The starting design is a nanobody directed at interleukin-1 family member 10 from muroid rodents, and it sits uncertainly: no single placement on the target can be trusted. Everything said here about structures, contacts and binding outcomes comes from computed predictions, not from measurement.

Target sequence: MCSLPMARYYIIKDAHQKALYTRNGQLLLGDPDSDNYSPEKVCILPNRGLDRSKVPIFLGMQGGSCCLACVKTREGPLLQLEDVNIEDLYKGGEQTTRFTFFQRSLGSAFRLEAAACPGWFLCGPAEPQQPVQLTKESEPSTHTEFYFEMSR

Starting nanobody: EVQVVESGGGLVQPGGSLRLSCAASGFSFSSNNVLLGWYRQAPGNQHERVAIILKNGGTIYPDSVKGRFTISRDNAKNTGYLQMNSLKSEDTAVYYCATFVTSGLKDPAEYWGQGTQVTVSS

Here is the predicted structure of the unmutated complex.
């Protein structure tokens, strides 16, 4: 669990009430009514090195012991969970860009834009039980809207 | 010196199988966050990503190979693998192994192999 008192914990859901969870080192979306998983309590801390108006945040899993990262590759960015403590990101400097997401408001929902690859957003998979992915803003049928429910 | 070396390519008939290997040296799969991918390039095309395996075993495939290709890794041997089944002529390409390596807060390092030719023809 992250020890910093300013850390906030959220259950993050898509428009169909499926919640983020982790399994086998992957970030997934699942039905909260299923007996097969518990929703992740996502640990959130701000990236204090960036413009606050963009709402730059880090997203930590498993109490903040691993964090969501956007890794640029030749054919587009990929998501992975990296074994980095979110407290170290919070204290870090320029090397935190791949862990930074901008929390963009869209009505009562939010979209999460990867700071390392502008124009790419966190999205739910097209098929069930697939990992959460990144997609370009202009692609239709992608699921980029998320709802943050305070936990604790 | 960091090296990434592919092997296992060759000539095979349609419907056949090949297993590619990707041996890495100069860094450790166990001590780093390593994302390993297989990419291919046919003449006149850009690189196409055909498989990704994350540090903890998660895999990603495009529709063009899903169900036919299987990526795996052995962290103790610093080696990744691509099992290619039910090969089609469209799979003919040079196949590259790429690793994306991070340690703590350092920027990712990207290492590519030289490629191995896979040719599927009757």

Residues are numbered sequentially along each chain, not by an antibody scheme.

Problem: What does glutamine in place of Gly104, in the binder's CDR3 loop, do to the starting design?

Solution: Predicted affinity falls. Glutamine adds bulk and restricts the backbone, but neither version has a reliable placement, so contacts cannot explain the result.

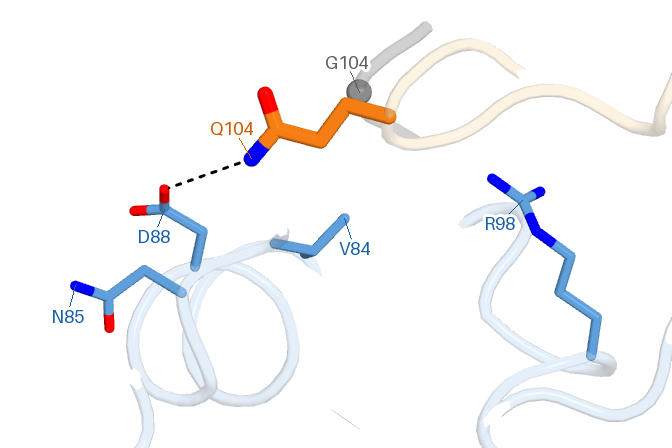
Glutamine (orange) in place of binder Gly104 (gray), with target Val84, Asn85, Asp88 and Arg98 in blue. Only one of the repeated predictions is pictured each time, with dashes for its possible hydrogen bonds; the text counts only contacts that most of the models share.

Problem: How does the starting design respond to leucine in place of Ile52, in CDR2?

Solution: It loses predicted affinity. The mutation only moves a branch along a hydrophobic side chain, and with the binder still unsettled, the reason stays open.

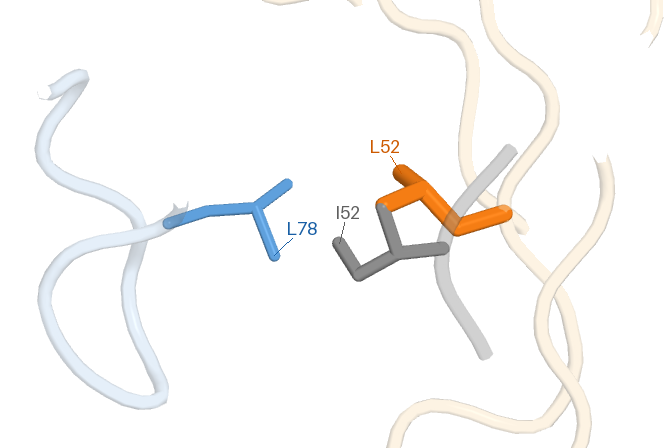
Leucine in place of binder Ile52, with target Leu78.

Problem: What about glutamate in place of Leu35, in the binder's CDR1?

Solution: Predicted affinity falls, and the starting design remains the current lead. A negative charge replaces a hydrophobic group, but there is no dependable interface in which to interpret the change.

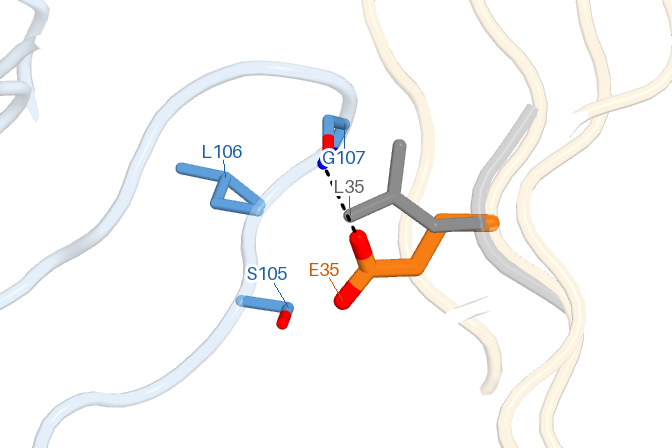
Glutamate in place of binder Leu35, with the old binder laid onto the new pose and target Ser105, Leu106 and Gly107 drawn.

Problem: Suppose CDR3 carries proline in place of Asp107. What follows?

Solution: Predicted affinity rises sharply, and this mutant becomes the current lead. The binder now takes a well-defined position, with Pro107 resting against target Gln95. Proline restricts the backbone and may hold the loop in a suitable shape, though removing aspartate's charge could also contribute.

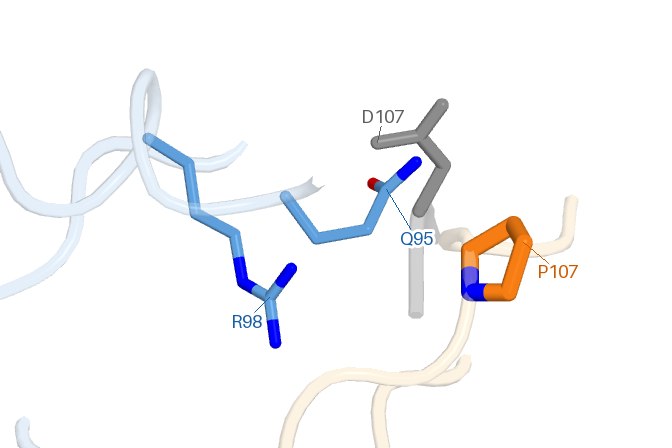
Proline in place of binder Asp107, with target Gln95 and Arg98.

Problem: With Pro107 kept, what comes of serine in place of Asn33, in CDR1?

Solution: Predicted affinity rises, so serine is carried forward. Asparagine only grazes the target from Gln80 to Asp83, whereas serine settles against Glu82, suggesting that the smaller side chain fits more easily. Elsewhere, binder Arg49 gains a hydrogen bond to the backbone of target Gly76, while binder Thr102 loses one to target Gln80.

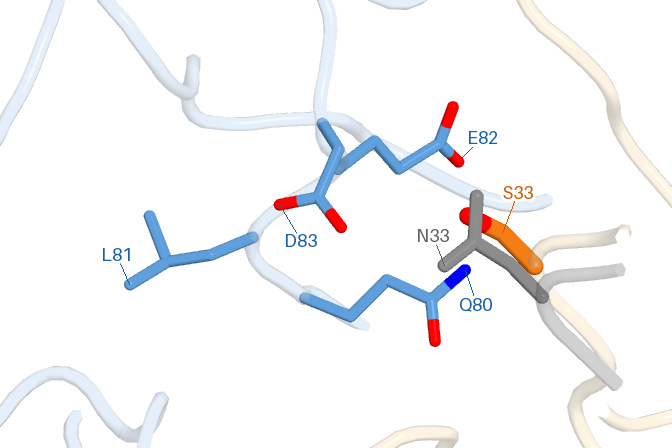
Serine in place of binder Asn33, with target Gln80, Leu81, Glu82 and Asp83.

Problem: How does a mutant with tyrosine in place of Leu54, in CDR2, compare with the current lead?

Solution: It takes over as the current lead, with a rise in predicted affinity. Leucine scarcely reaches target Leu79 and Gln133. Tyrosine lies against target Gln26 and Gln80 and hydrogen-bonds to the Leu79 backbone, so a ring with a polar tip seems to suit this patch of strands.

The whole binder also shifts, which may account for part of the gain. Its Leu35 trades target Val71 for Gln80, its Tyr39 moves from target Arg74 to Glu75, and its His47 gains a hydrogen bond to that glutamate. Binder Ser33 leaves target Glu82.

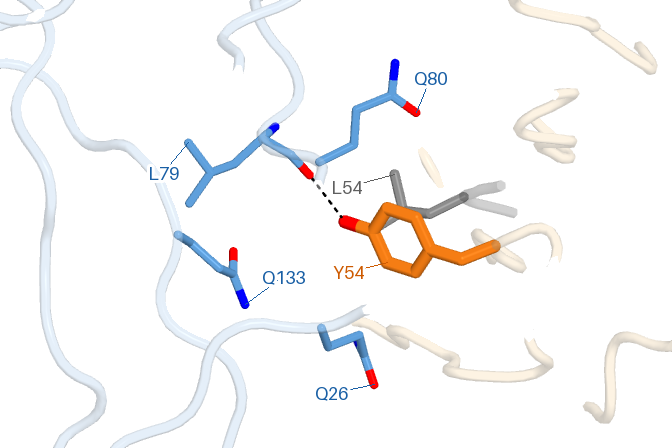
Tyrosine in place of binder Leu54, with target Gln26, Leu79, Gln80 and Gln133.

Problem: What is the effect of aspartate in place of Glu110, in CDR3?

Solution: Predicted affinity falls steeply. Glutamate lies along target Thr73 and Arg74, forming a salt bridge with the arginine and a hydrogen bond to its backbone. Aspartate has the same charge but keeps no stable contact, probably because it is one carbon shorter. Binder His47 also loses its hydrogen bond to target Glu75, and binder Phe100 and Trp112 come away from target Leu78 and Glu75, respectively.

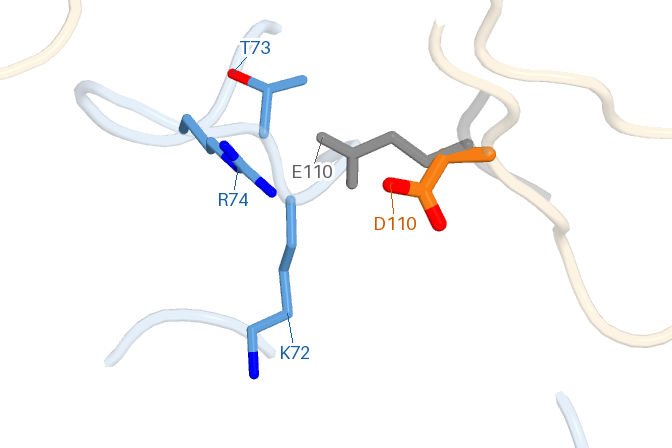
Aspartate in place of binder Glu110, with target Lys72, Thr73 and Arg74.

Problem: Consider glutamine in place of Thr102, also in CDR3. Which way does the prediction move?

Solution: There is a large fall in predicted affinity. Both side chains touch target Glu82. The backbone of binder Leu105 gains a hydrogen bond to target Arg98, while binder Asn56 parts from target Gly25. These modest changes do not readily explain so large a drop.

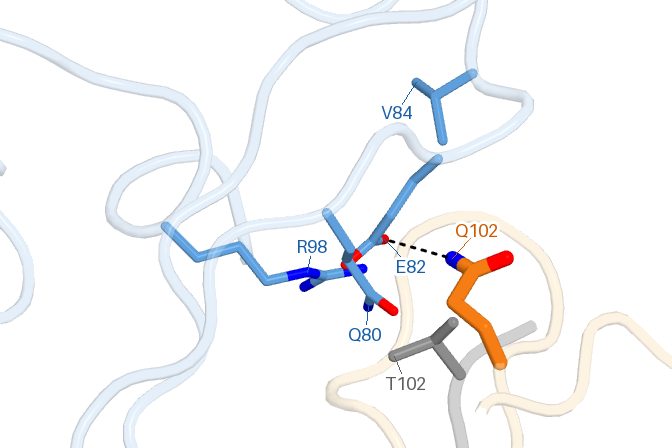
Glutamine in place of binder Thr102, with target Gln80, Glu82, Val84 and Arg98.

Problem: What happens with glutamine in place of the binder's Glu110?

Solution: Predicted affinity falls below that of the current lead. Glutamine hydrogen-bonds to the backbone of target Lys72 but gives up glutamate's hold on Thr73 and Arg74. Since glutamine keeps the length and aspartate keeps the charge, this position appears to need both together.

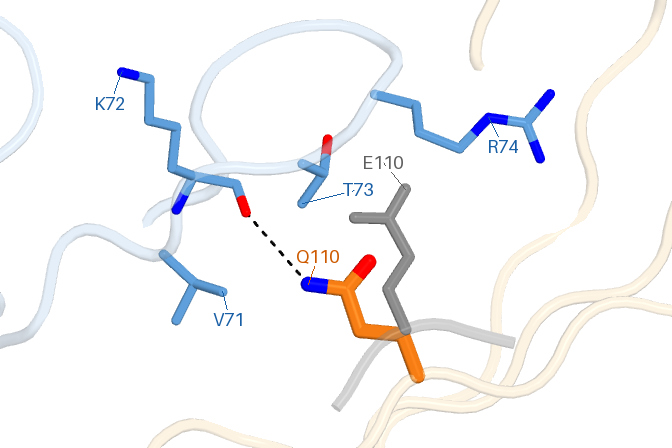
Glutamine in place of binder Glu110, with target Val71, Lys72, Thr73 and Arg74.

Problem: How does the binder fare with glutamine in place of Pro107, in CDR3?

Solution: Its predicted affinity falls, and proline stays. Glutamine merely brushes target Gln95, where proline sits snugly. Binder Arg49 gains contacts around target Glu75, but binder His47 loses that residue and binder Lys55 loses its salt bridge to target Asp83. Neutral glutamine and charged aspartate both trail proline, which points to a benefit from the ring itself.

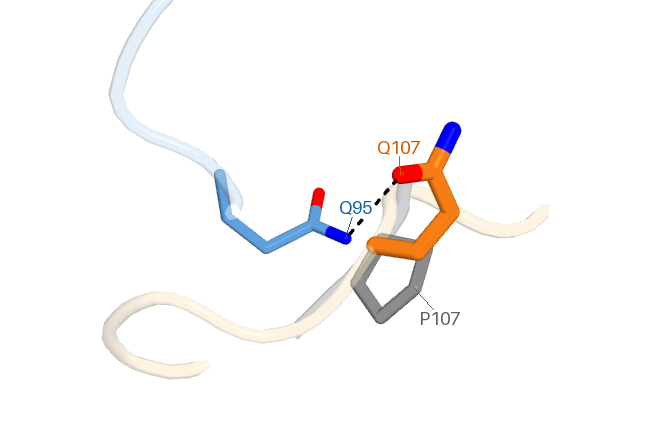
Glutamine in place of binder Pro107, with target Gln95.

Problem: What should we expect from asparagine in place of Lys55, in CDR2?

Solution: Predicted affinity falls a long way. Lysine forms a salt bridge with target Asp83, whereas the mutant has no trustworthy placement at all. The charge pair, which short, neutral asparagine cannot supply, plausibly helps anchor the binder.

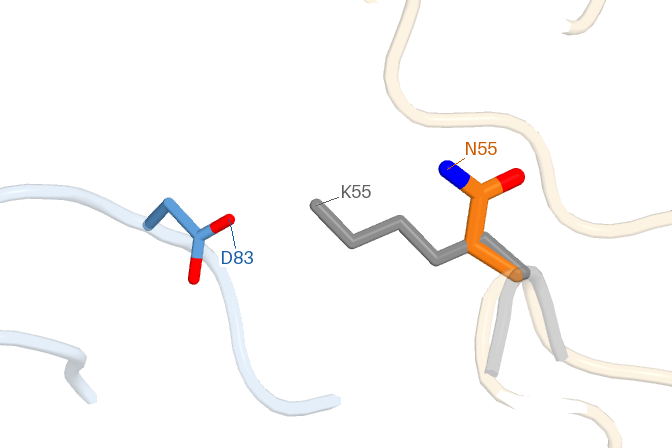
Asparagine in place of binder Lys55, with the mutant laid onto the earlier design's pose and target Asp83 drawn.

Problem: And asparagine in place of Phe100, in CDR3?

Solution: This mutation brings a fall in predicted affinity. Phenylalanine spans target Thr73 and Leu78, while asparagine keeps only Thr73, so the hydrophobic ring is probably the better cover for the leucine. The binder also moves: its Val34 meets target Val71 and Leu78, but its Leu35 leaves target Gln80 and its His47 leaves target Glu75.

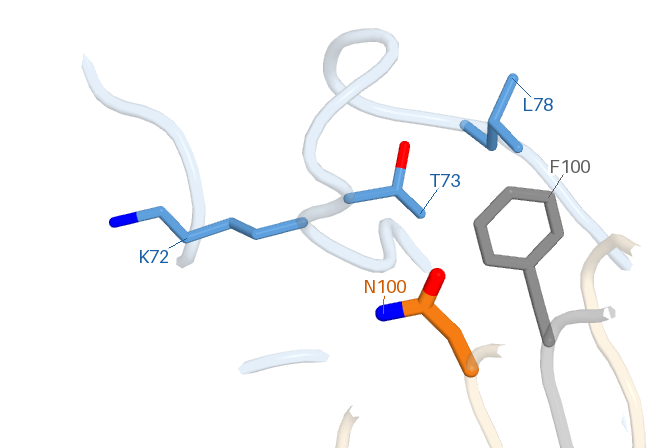
Asparagine in place of binder Phe100, with target Lys72, Thr73 and Leu78.

Problem: What does valine in place of the binder's Thr102 do?

Solution: Predicted affinity falls. Valine keeps threonine's shape and its contact with target Glu82, and the binder's backbone gains hydrogen bonds to target Gln26 and Arg98. As with glutamine here, however, binder Asn56 loses target Gly25. The position may prefer a side chain that is both small and polar, though the contacts do not show why.

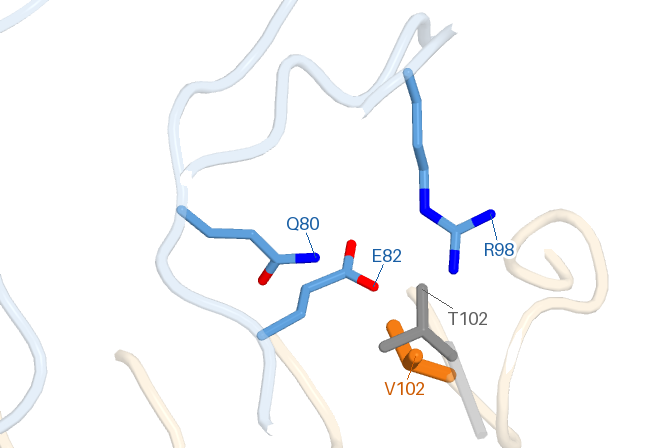
Valine in place of binder Thr102, with target Gln80, Glu82 and Arg98.

Problem: Take glutamate in place of Ile60, in CDR2. What is the outcome?

Solution: Predicted affinity falls heavily. Isoleucine nestles against target Pro131, while glutamate only skims it and Gln26. A charged group is probably a poor partner for proline's nonpolar ring. Over in CDR3, binder Leu105 also loses target Val84 and Phe99.

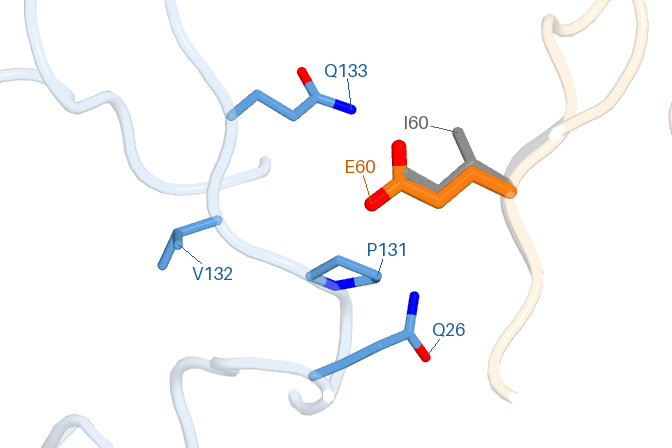
Glutamate in place of binder Ile60, with target Gln26, Pro131, Val132 and Gln133.

Problem: How does the current lead respond to asparagine in place of Leu35, in CDR1?

Solution: Predicted affinity rises, and the mutation is kept. Leucine leans on target Leu78 and Gln80, whereas asparagine hydrogen-bonds to Gln80. Binder Arg49 gains a hydrogen bond to the backbone of target Pro77, and the backbone of binder Thr59 gains one to target Gln26. A neutral amide seems a good match for the glutamine. Glutamate's poorer showing here comes from a binder with no settled position, so the two are not directly comparable.

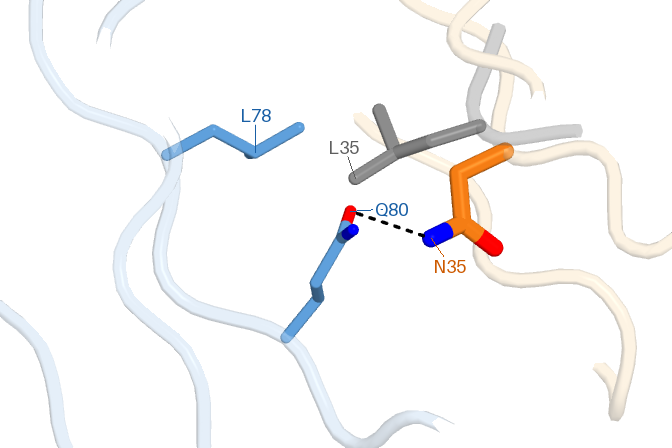
Asparagine in place of binder Leu35, with target Leu78 and Gln80.

This mutant, carrying Ser33, Asn35, Tyr54 and Pro107, is the best of the series. Its predicted affinity is far above the starting design's, and its interface is modelled with confidence.

Its sequence: EVQVVESGGGLVQPGGSLRLSCAASGFSFSSNSVNLGWYRQAPGNQHERVAIIYKNGGTIYPDSVKGRFTISRDNAKNTGYLQMNSLKSEDTAVYYCATFVTSGLKPPAEYWGQGTQVTVSS

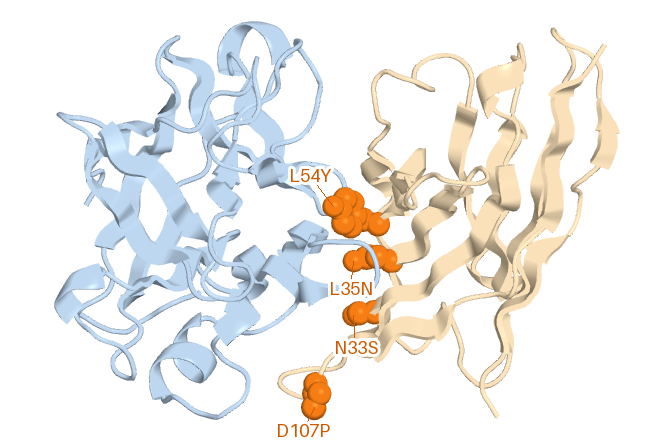
The final complex, with the target pale blue, the binder pale orange and the side chains that differ from the start as orange spheres.

What, then, does this target want from a binder? In CDR2, the predictions favor a hydrogen-bonding aromatic at position 54, a positive charge at 55 facing target Asp83, and a hydrophobic side chain at 60 against target Pro131. In CDR3 they favor an aromatic ring at 100, threonine at 102, proline at 107 and glutamate at 110, which in the final model holds target Thr73 and the Arg74 backbone without the earlier salt bridge. In CDR1 they favor a neutral amide at 35 and serine at 33, although that serine ends up without a direct contact. The binder's framework residues Tyr39, His47, Arg49 and Trp112 complete the interface along target Arg74 to Leu78.

The predictions argue against shortening or neutralizing binder Glu110, removing the charge of Lys55, putting polar groups at 60 or 100, lengthening Thr102 or removing its hydroxyl, and giving up the ring of Pro107.